# Minibinder substitutions against a putative pterin-4-alpha-carbinolamine dehydratase

Target, putative pterin-4-alpha-carbinolamine dehydratase: MSDKLSDTARKTTLEPLLENGWSMVEGRDAIHKEFKFGDFTEAFGFMTRAAIWAEKWNHHPEWFNVYNKVQITLTTHDVDGLSSLDVKLARKFDGLVG

Starting minibinder: GLLGRPHLRLRLEVERDPPRGRMVFRVYPVDGDEPVLFVEFIVNKRVMSVRLRVRVAPEVSASNLERAVDLVVRAIQ

The predicted pose of the binder on its target:
């Protein structure tokens, strides 16, 4: 069970993500990152891996794919903002690309 | 055996139904009857969409899950 990120948690867990290509979404307590791959097959492989981890942790991104690009937005609707689940999933997605 | 054991030996079964655009990937422990990972793709070429349905065994370790995922991704490519 996760709550909305505290100010302390934002400094300790969210800021490193913002330094690694994630950004705050305008008007929402949410983070966004575009992942770019060599071709569609690589993008699809990434989405397949990402979907499996999202399912294991029962927390799912908002995402869009066009050819070799995957745009991911993370937020937790139950708390109307970012939670530790969003951070956990964002870290996993970063790890999937190396 | 426990699904959390390191270096679980895995096997992949693939089911393809091209008329329906459906593919199913099931990853099992070599000696097991229940999959640690189930992945179903349904491709709808009319609208250029893919539906993905996933089930993950609750007790599978992160490392065994990563290896199961690798088997599926390799089979897709």
């Amino acid at each position: 069970m996760s709550d909305k990120l505290s100010d302390t948690a934002r400094k300790t867990t969210l800021e490193p993500l913002l330094e690694n290509g994630w950004s705050m979404v305008e008007g929402r307590d949410a983070i966004h990152k575009e992942f770019k791959f060599g071709d569609f097959t690589e993008a699809f492989g990434f989405m397949t891996r990402a979907a499996i981890w999202a399912e294991k942790w029962n927390h799912h991104p908002e995402w869009f794919n066009v050819y070799n690009k995957v745009q991911i937005t993370l937020t937790t609707h139950d708390v109307d903002g970012l939670s530790s689940l969003d951070v956990k999933l964002a870290r996993k997605f970063d790890g999937l690309v190396g | 055996g426990l699904l959390g054991r390191p270096h679980l030996r895995l096997r992949l079964e693939v089911e393809r139904d091209p008329p329906r655009g459906r593919m199913v990937f099931r990853v099992y422990p070599v000696d097991g009857d229940e999959p640690v990972l189930f992945v179903e793709f349904i491709v709808n070429k009319r609208v250029m969409s893919v539906r993905l349905r996933v089930r993950v065994a609750p007790e599978v370790s992160a490392s065994n899950l990563e290896r199961a995922v690798d088997l599926v991704v390799r089979a897709i490519q």

All structures and binding effects described here were computed, not measured in a laboratory.

## E66A

E66A, in the binder's helix, was predicted to be harmful. Neither the starting design nor this mutant could be placed reliably on the target, so contacts could not explain the result. The starting design remained the incumbent, the best design so far.

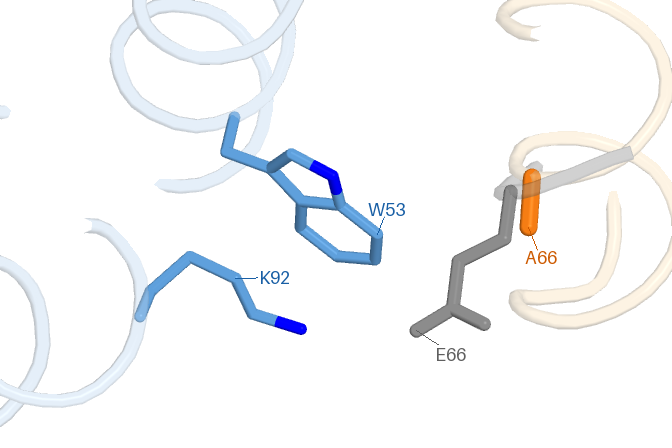
Binder substitution E66A with target W53 and K92, showing the old side chain in gray, the new one in orange and target residues in blue. The close-ups each come from a single predicted structure, whose polar contacts are dashed; the discussion ignores those that don't recur across predictions.

## D70Q

Predicted binding was reduced by D70Q, and the substitution was dropped. It removed a negative charge from the helix, but the binding mode was uncertain before and after, so no particular interaction could be blamed.

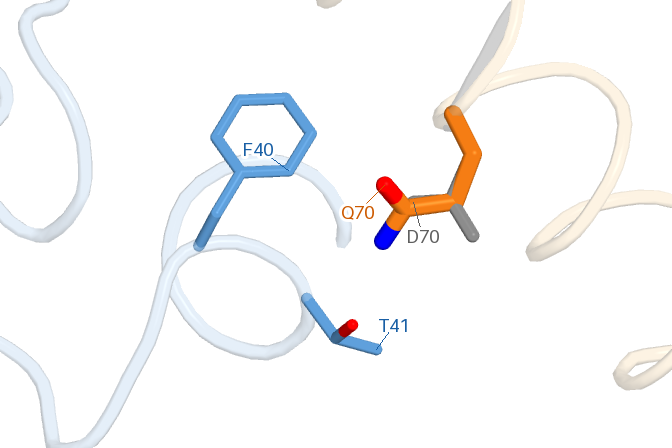
D70Q with target F40 and T41, the old binder superimposed on the new pose.

## V69A

With V69A, the modelled interface improved greatly. The binder now took up a well-defined position, with the helix alanine just grazing target R49 and I52. Since alanine made so little contact itself, the gain probably came from removing bulk: a branched valine may have kept the helix from settling against the target. This mutant became the incumbent.

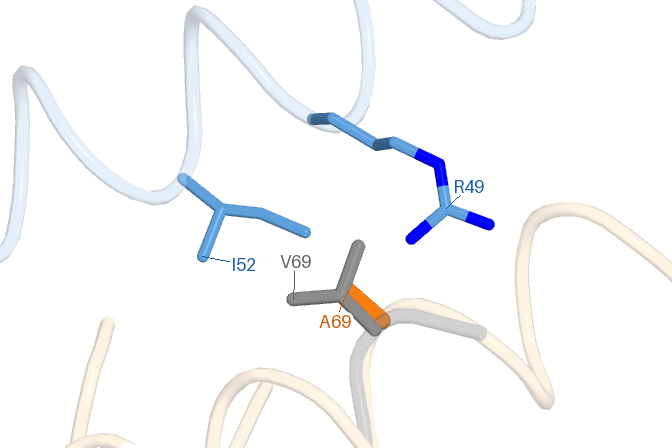
V69A beside target R49 and I52.

## A62D

The A62D mutant was expected to be a stronger binder. At this helix position, alanine had rested against target W53. Aspartate kept that contact and added a salt bridge to target K56. Elsewhere, binder M48 lost its packing with target F40 and Y67, as did binder L52 with target M47. An acidic group able to reach a polar partner apparently outweighed those losses, and A62D was carried forward with V69A.

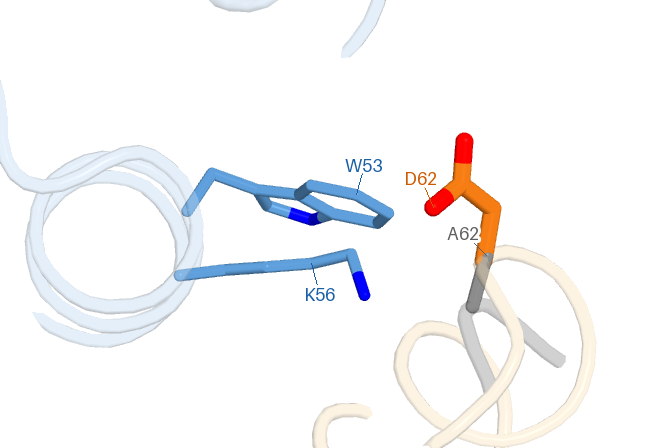
A62D with target W53 and K56.

## V60W

The modelled interface deteriorated with V60W, which was not kept. This loop residue hydrogen-bonded to target K56 through its backbone with either side chain, and binder V56 gained contact with target I52. The contacts did not explain the decline, although the large indole found no partner of its own.

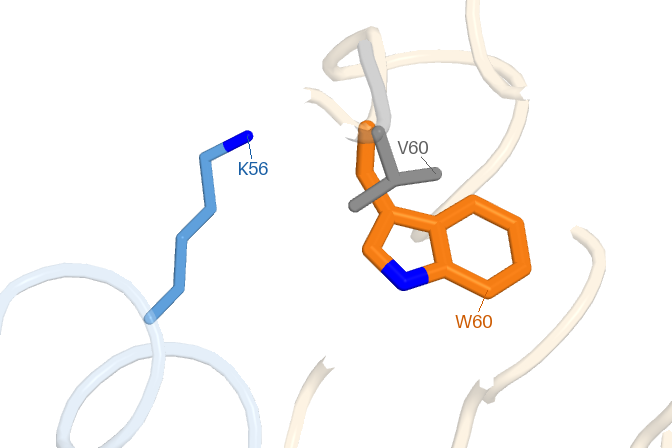
V60W with target K56.

## L37Y

L37Y, in the third strand, was predicted to be very harmful. Leucine had lain against target I52. Tyrosine did too, while also touching target T48 and hydrogen-bonding to its backbone, and binder M48 regained target F40 and Y67. However, binder V39 lost target I52, and binder V54 lost target I52 and E55. The longer ring may have gained its contacts by pushing neighbouring valines off the target helix. Leucine was retained.

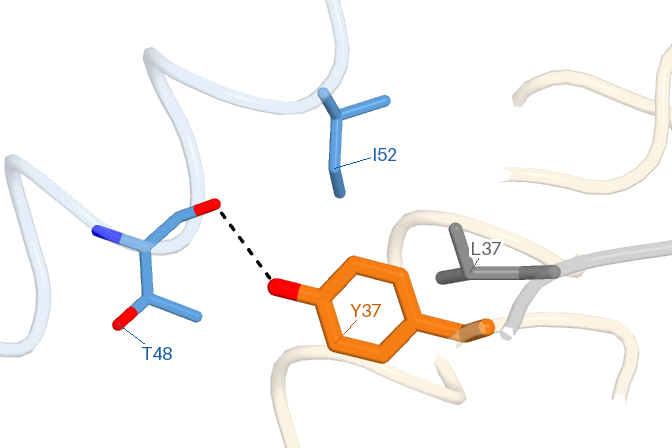
L37Y with target T48 and I52.

## D62E

Predicted binding was essentially unchanged by D62E. Glutamate still leaned on target W53, but traded the salt bridge with target K56 for a hydrogen bond to target W57. Either acid seemed to suit this helix position, which suggested that the exact polar partner was not critical. The incumbent kept aspartate.

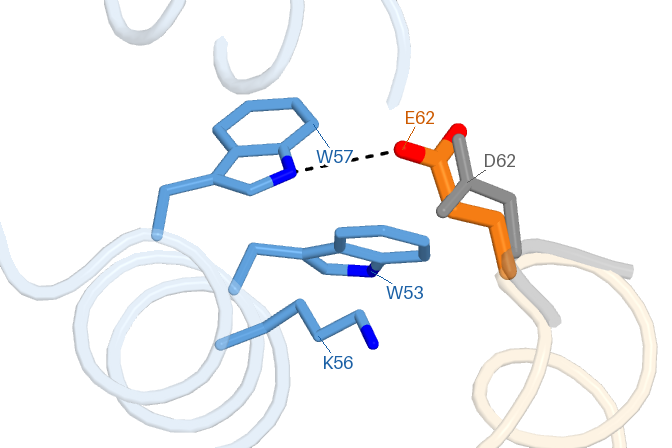
D62E among target W53, K56 and W57.

## V72Q

The V72Q mutant was expected to be a much weaker binder and was rejected. The helix valine had made only glancing contact with target T48, yet with glutamine the binder could no longer be placed with confidence. That light contact hardly explained so large an effect. A longer, polar side chain may have disturbed the packing that positioned the helix.

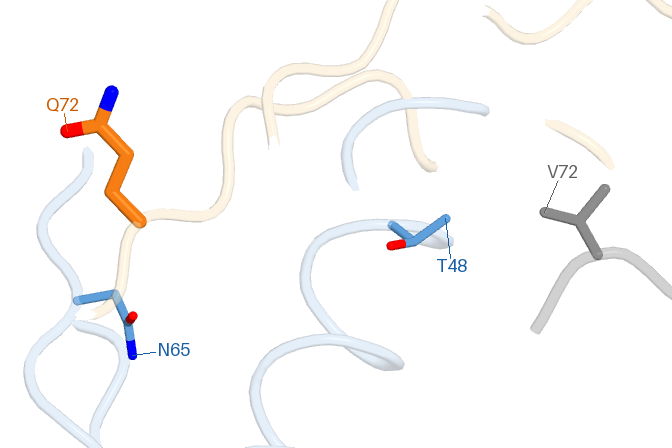
V72Q with target T48 and N65, the mutant superimposed on the earlier design's pose.

## V56K

V56K, in the fourth strand, sharply reduced predicted binding. Valine had nestled against target E55 and K56, whereas lysine only brushed target K56 and formed no salt bridge with the glutamate. Binder L52 gained target A51, but binder V39 lost target I52. The site probably favored a compact nonpolar group against the carbon stems of those charged side chains, and valine stayed.

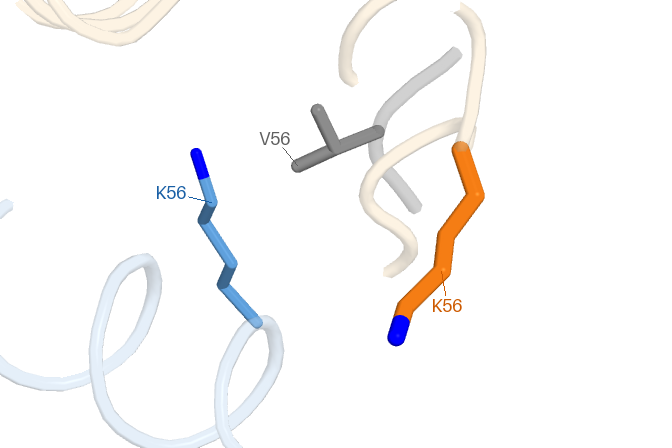
V56K with target K56, the old binder superimposed on the new pose.

## S49R

S49R was predicted to be harmless but offered no gain, so it was not adopted. Neither serine nor arginine held a lasting target contact in this comparison, which probably explained why this fourth-strand position tolerated both added size and charge.

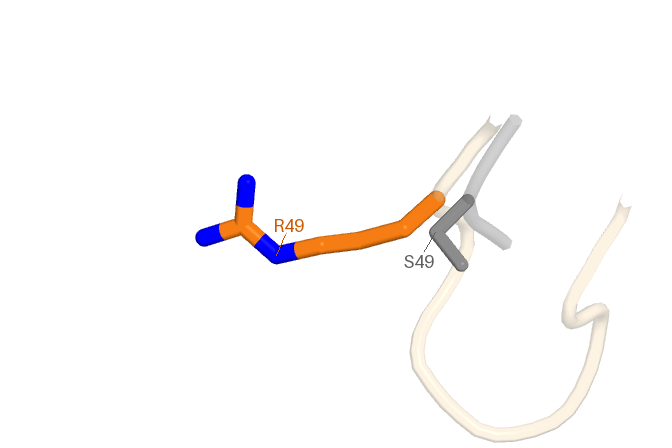
S49R, with no target residue near enough to be drawn.

## R46K

The modelled interface was about the same after R46K. The swap preserved a positive charge in a binder loop, where neither side chain engaged the target consistently. The incumbent stood.

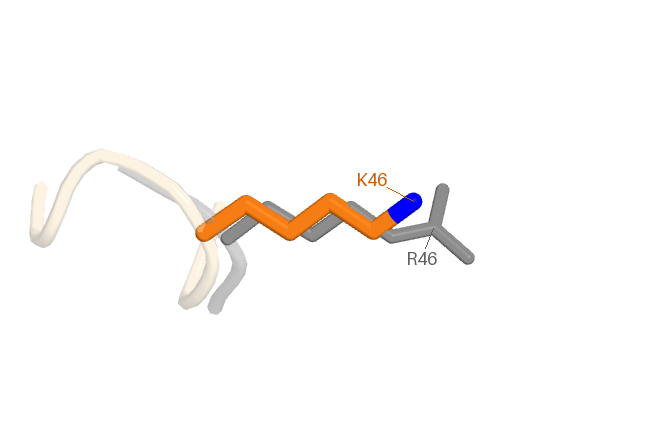
R46K, with no target residue in drawing range.

## H7E

H7E left predicted binding much as it was and was not carried forward. This loop position had no persistent target partner as histidine or glutamate, so the new charge presumably had little to act on.

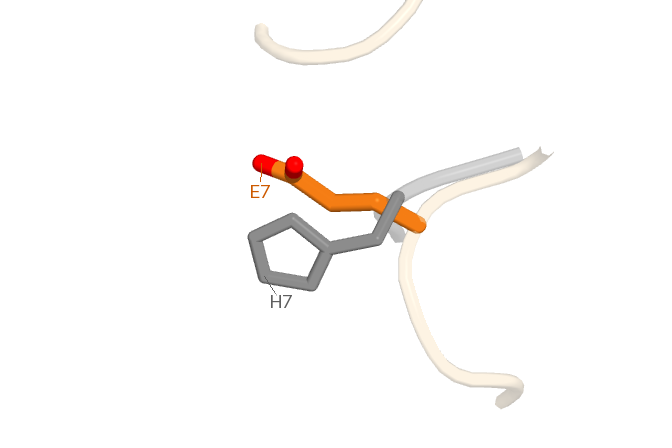
H7E, with no target residue close enough to show.

## L37A

With L37A, the modelled interface deteriorated severely. Alanine lost the contact that leucine had made with target I52 and found no replacement. Taken with L37Y, this suggested a narrow size preference in the third strand: enough hydrophobic reach to meet the isoleucine, without the bulk of tyrosine. Leucine again stayed.

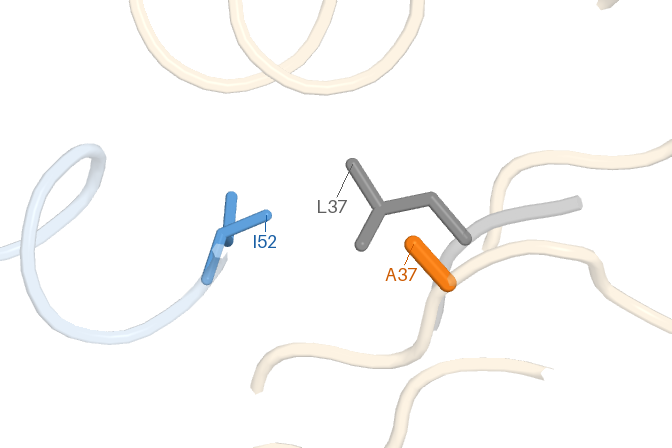
L37A with target I52.

## D70Y

Predicted binding was greatly reduced by D70Y, which was discarded. In the incumbent, this helix aspartate formed a salt bridge with target R49, while tyrosine made no stable contact. Loss of the charge pairing was the likely cause, consistent with the earlier decline for neutral glutamine.

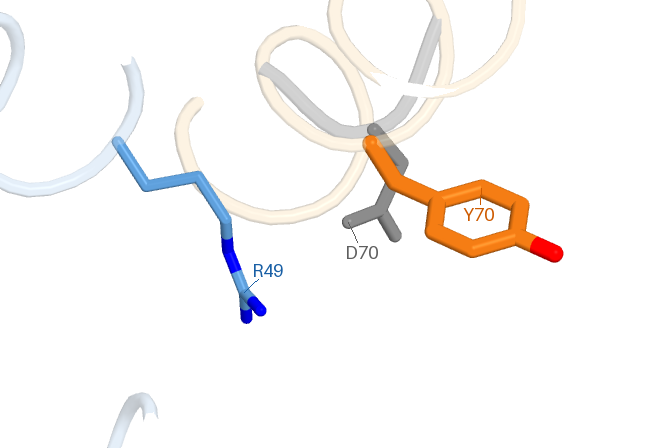
D70Y with target R49.

## F41A

F41A, in the third strand, was predicted to be very helpful. Alanine still contacted target F44, as phenylalanine had. In addition, binder M23 now reached target F44, and binder V43 met target F40 and F44, although the salt bridge from binder D62 to target K56 was lost. Removing the ring probably made room for the target's own aromatic side chains to sit closer to the sheet. F41A joined V69A and A62D in the incumbent.

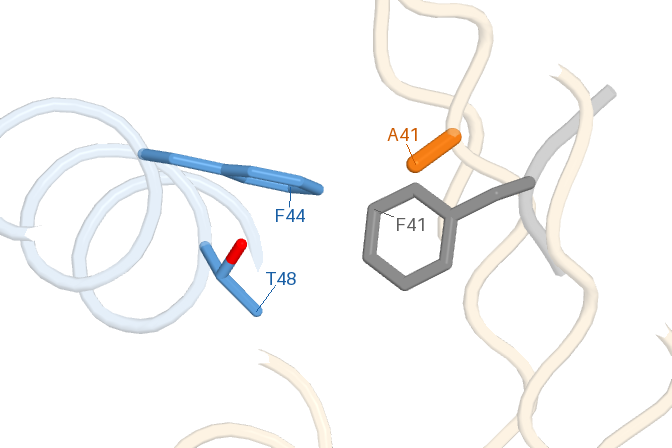
F41A with target F44 and T48.

## E66D

The E66D mutant was expected to bind about as well as the incumbent and did not replace it. Both acids only skimmed target R49 and W53 from the helix. Given the earlier decline with alanine, charge may have mattered more than length here, though that comparison involved uncertain poses.

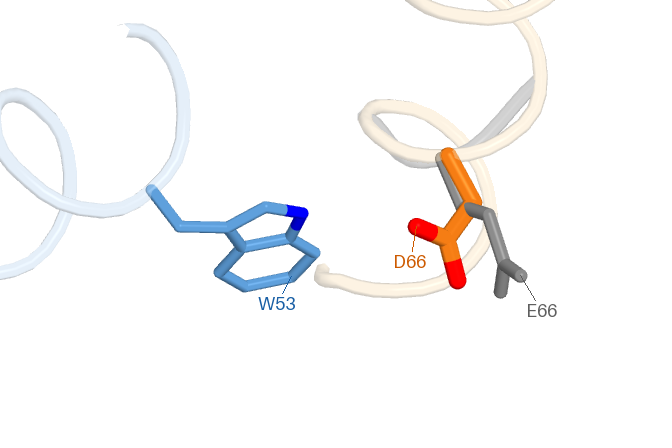
E66D with target W53.

## A69G

A69G was predicted to be neutral, and alanine was retained. Glycine made the same faint contact with target R49 and I52, and binder D62 recovered its salt bridge to target K56 without a net benefit. This fitted the idea that the helix position mainly needed to be small.

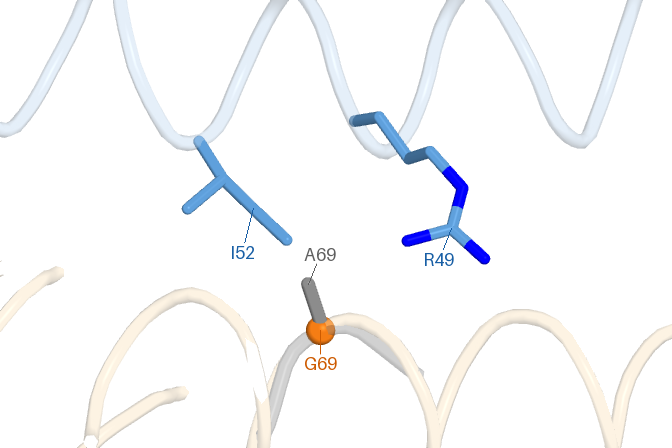
A69G beside target R49 and I52.

## F41A+A62D+V69A

The best design overall was F41A+A62D+V69A. It had a confidently modelled interface and was expected to be a far stronger binder than the starting design.

Final sequence: GLLGRPHLRLRLEVERDPPRGRMVFRVYPVDGDEPVLFVEAIVNKRVMSVRLRVRVAPEVSDSNLERAADLVVRAIQ

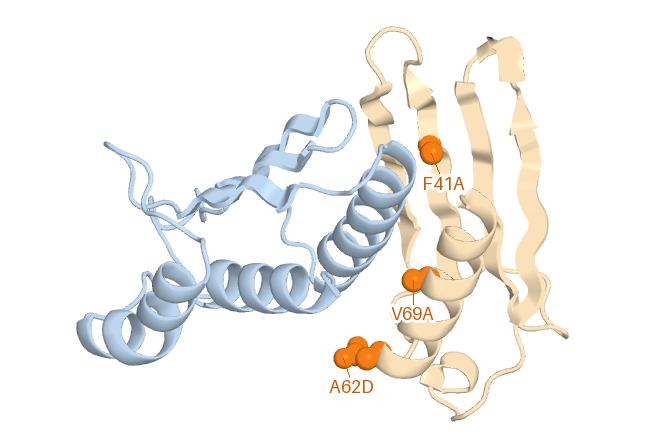
The whole final complex, with the target in pale blue, the binder in pale orange and the side chains of F41A+A62D+V69A as orange spheres.

## What the predictions favored

The predictions favored a binder sheet presenting aliphatic side chains and methionines to the target's helical face. Binder M23, A41, V43, M48 and V50 together covered target F40 and F44. Binder L52 met target M47 and A51, while binder L37, V39 and V54 gathered around target I52, and binder V56 lay against target E55. Backbone hydrogen bonds tied binder M48 to target Y67, binder V50 to target N65 and binder V60 to target K56.

On the binder's helix, nonpolar L65, V73 and I76 covered the target from F44 to K56. Acids were preferred at binder position 70, opposite target R49, at position 62, beside target W53, and less certainly at position 66.

Fit appeared to count for more than size. The models favored small residues at binder positions 41 and 69, and leucine over tyrosine or alanine at 37. They argued against lysine at 56, tryptophan at 60, glutamine at 72 and loss of the charge at 70, while the substitutions tried at 7, 46 and 49 made little difference.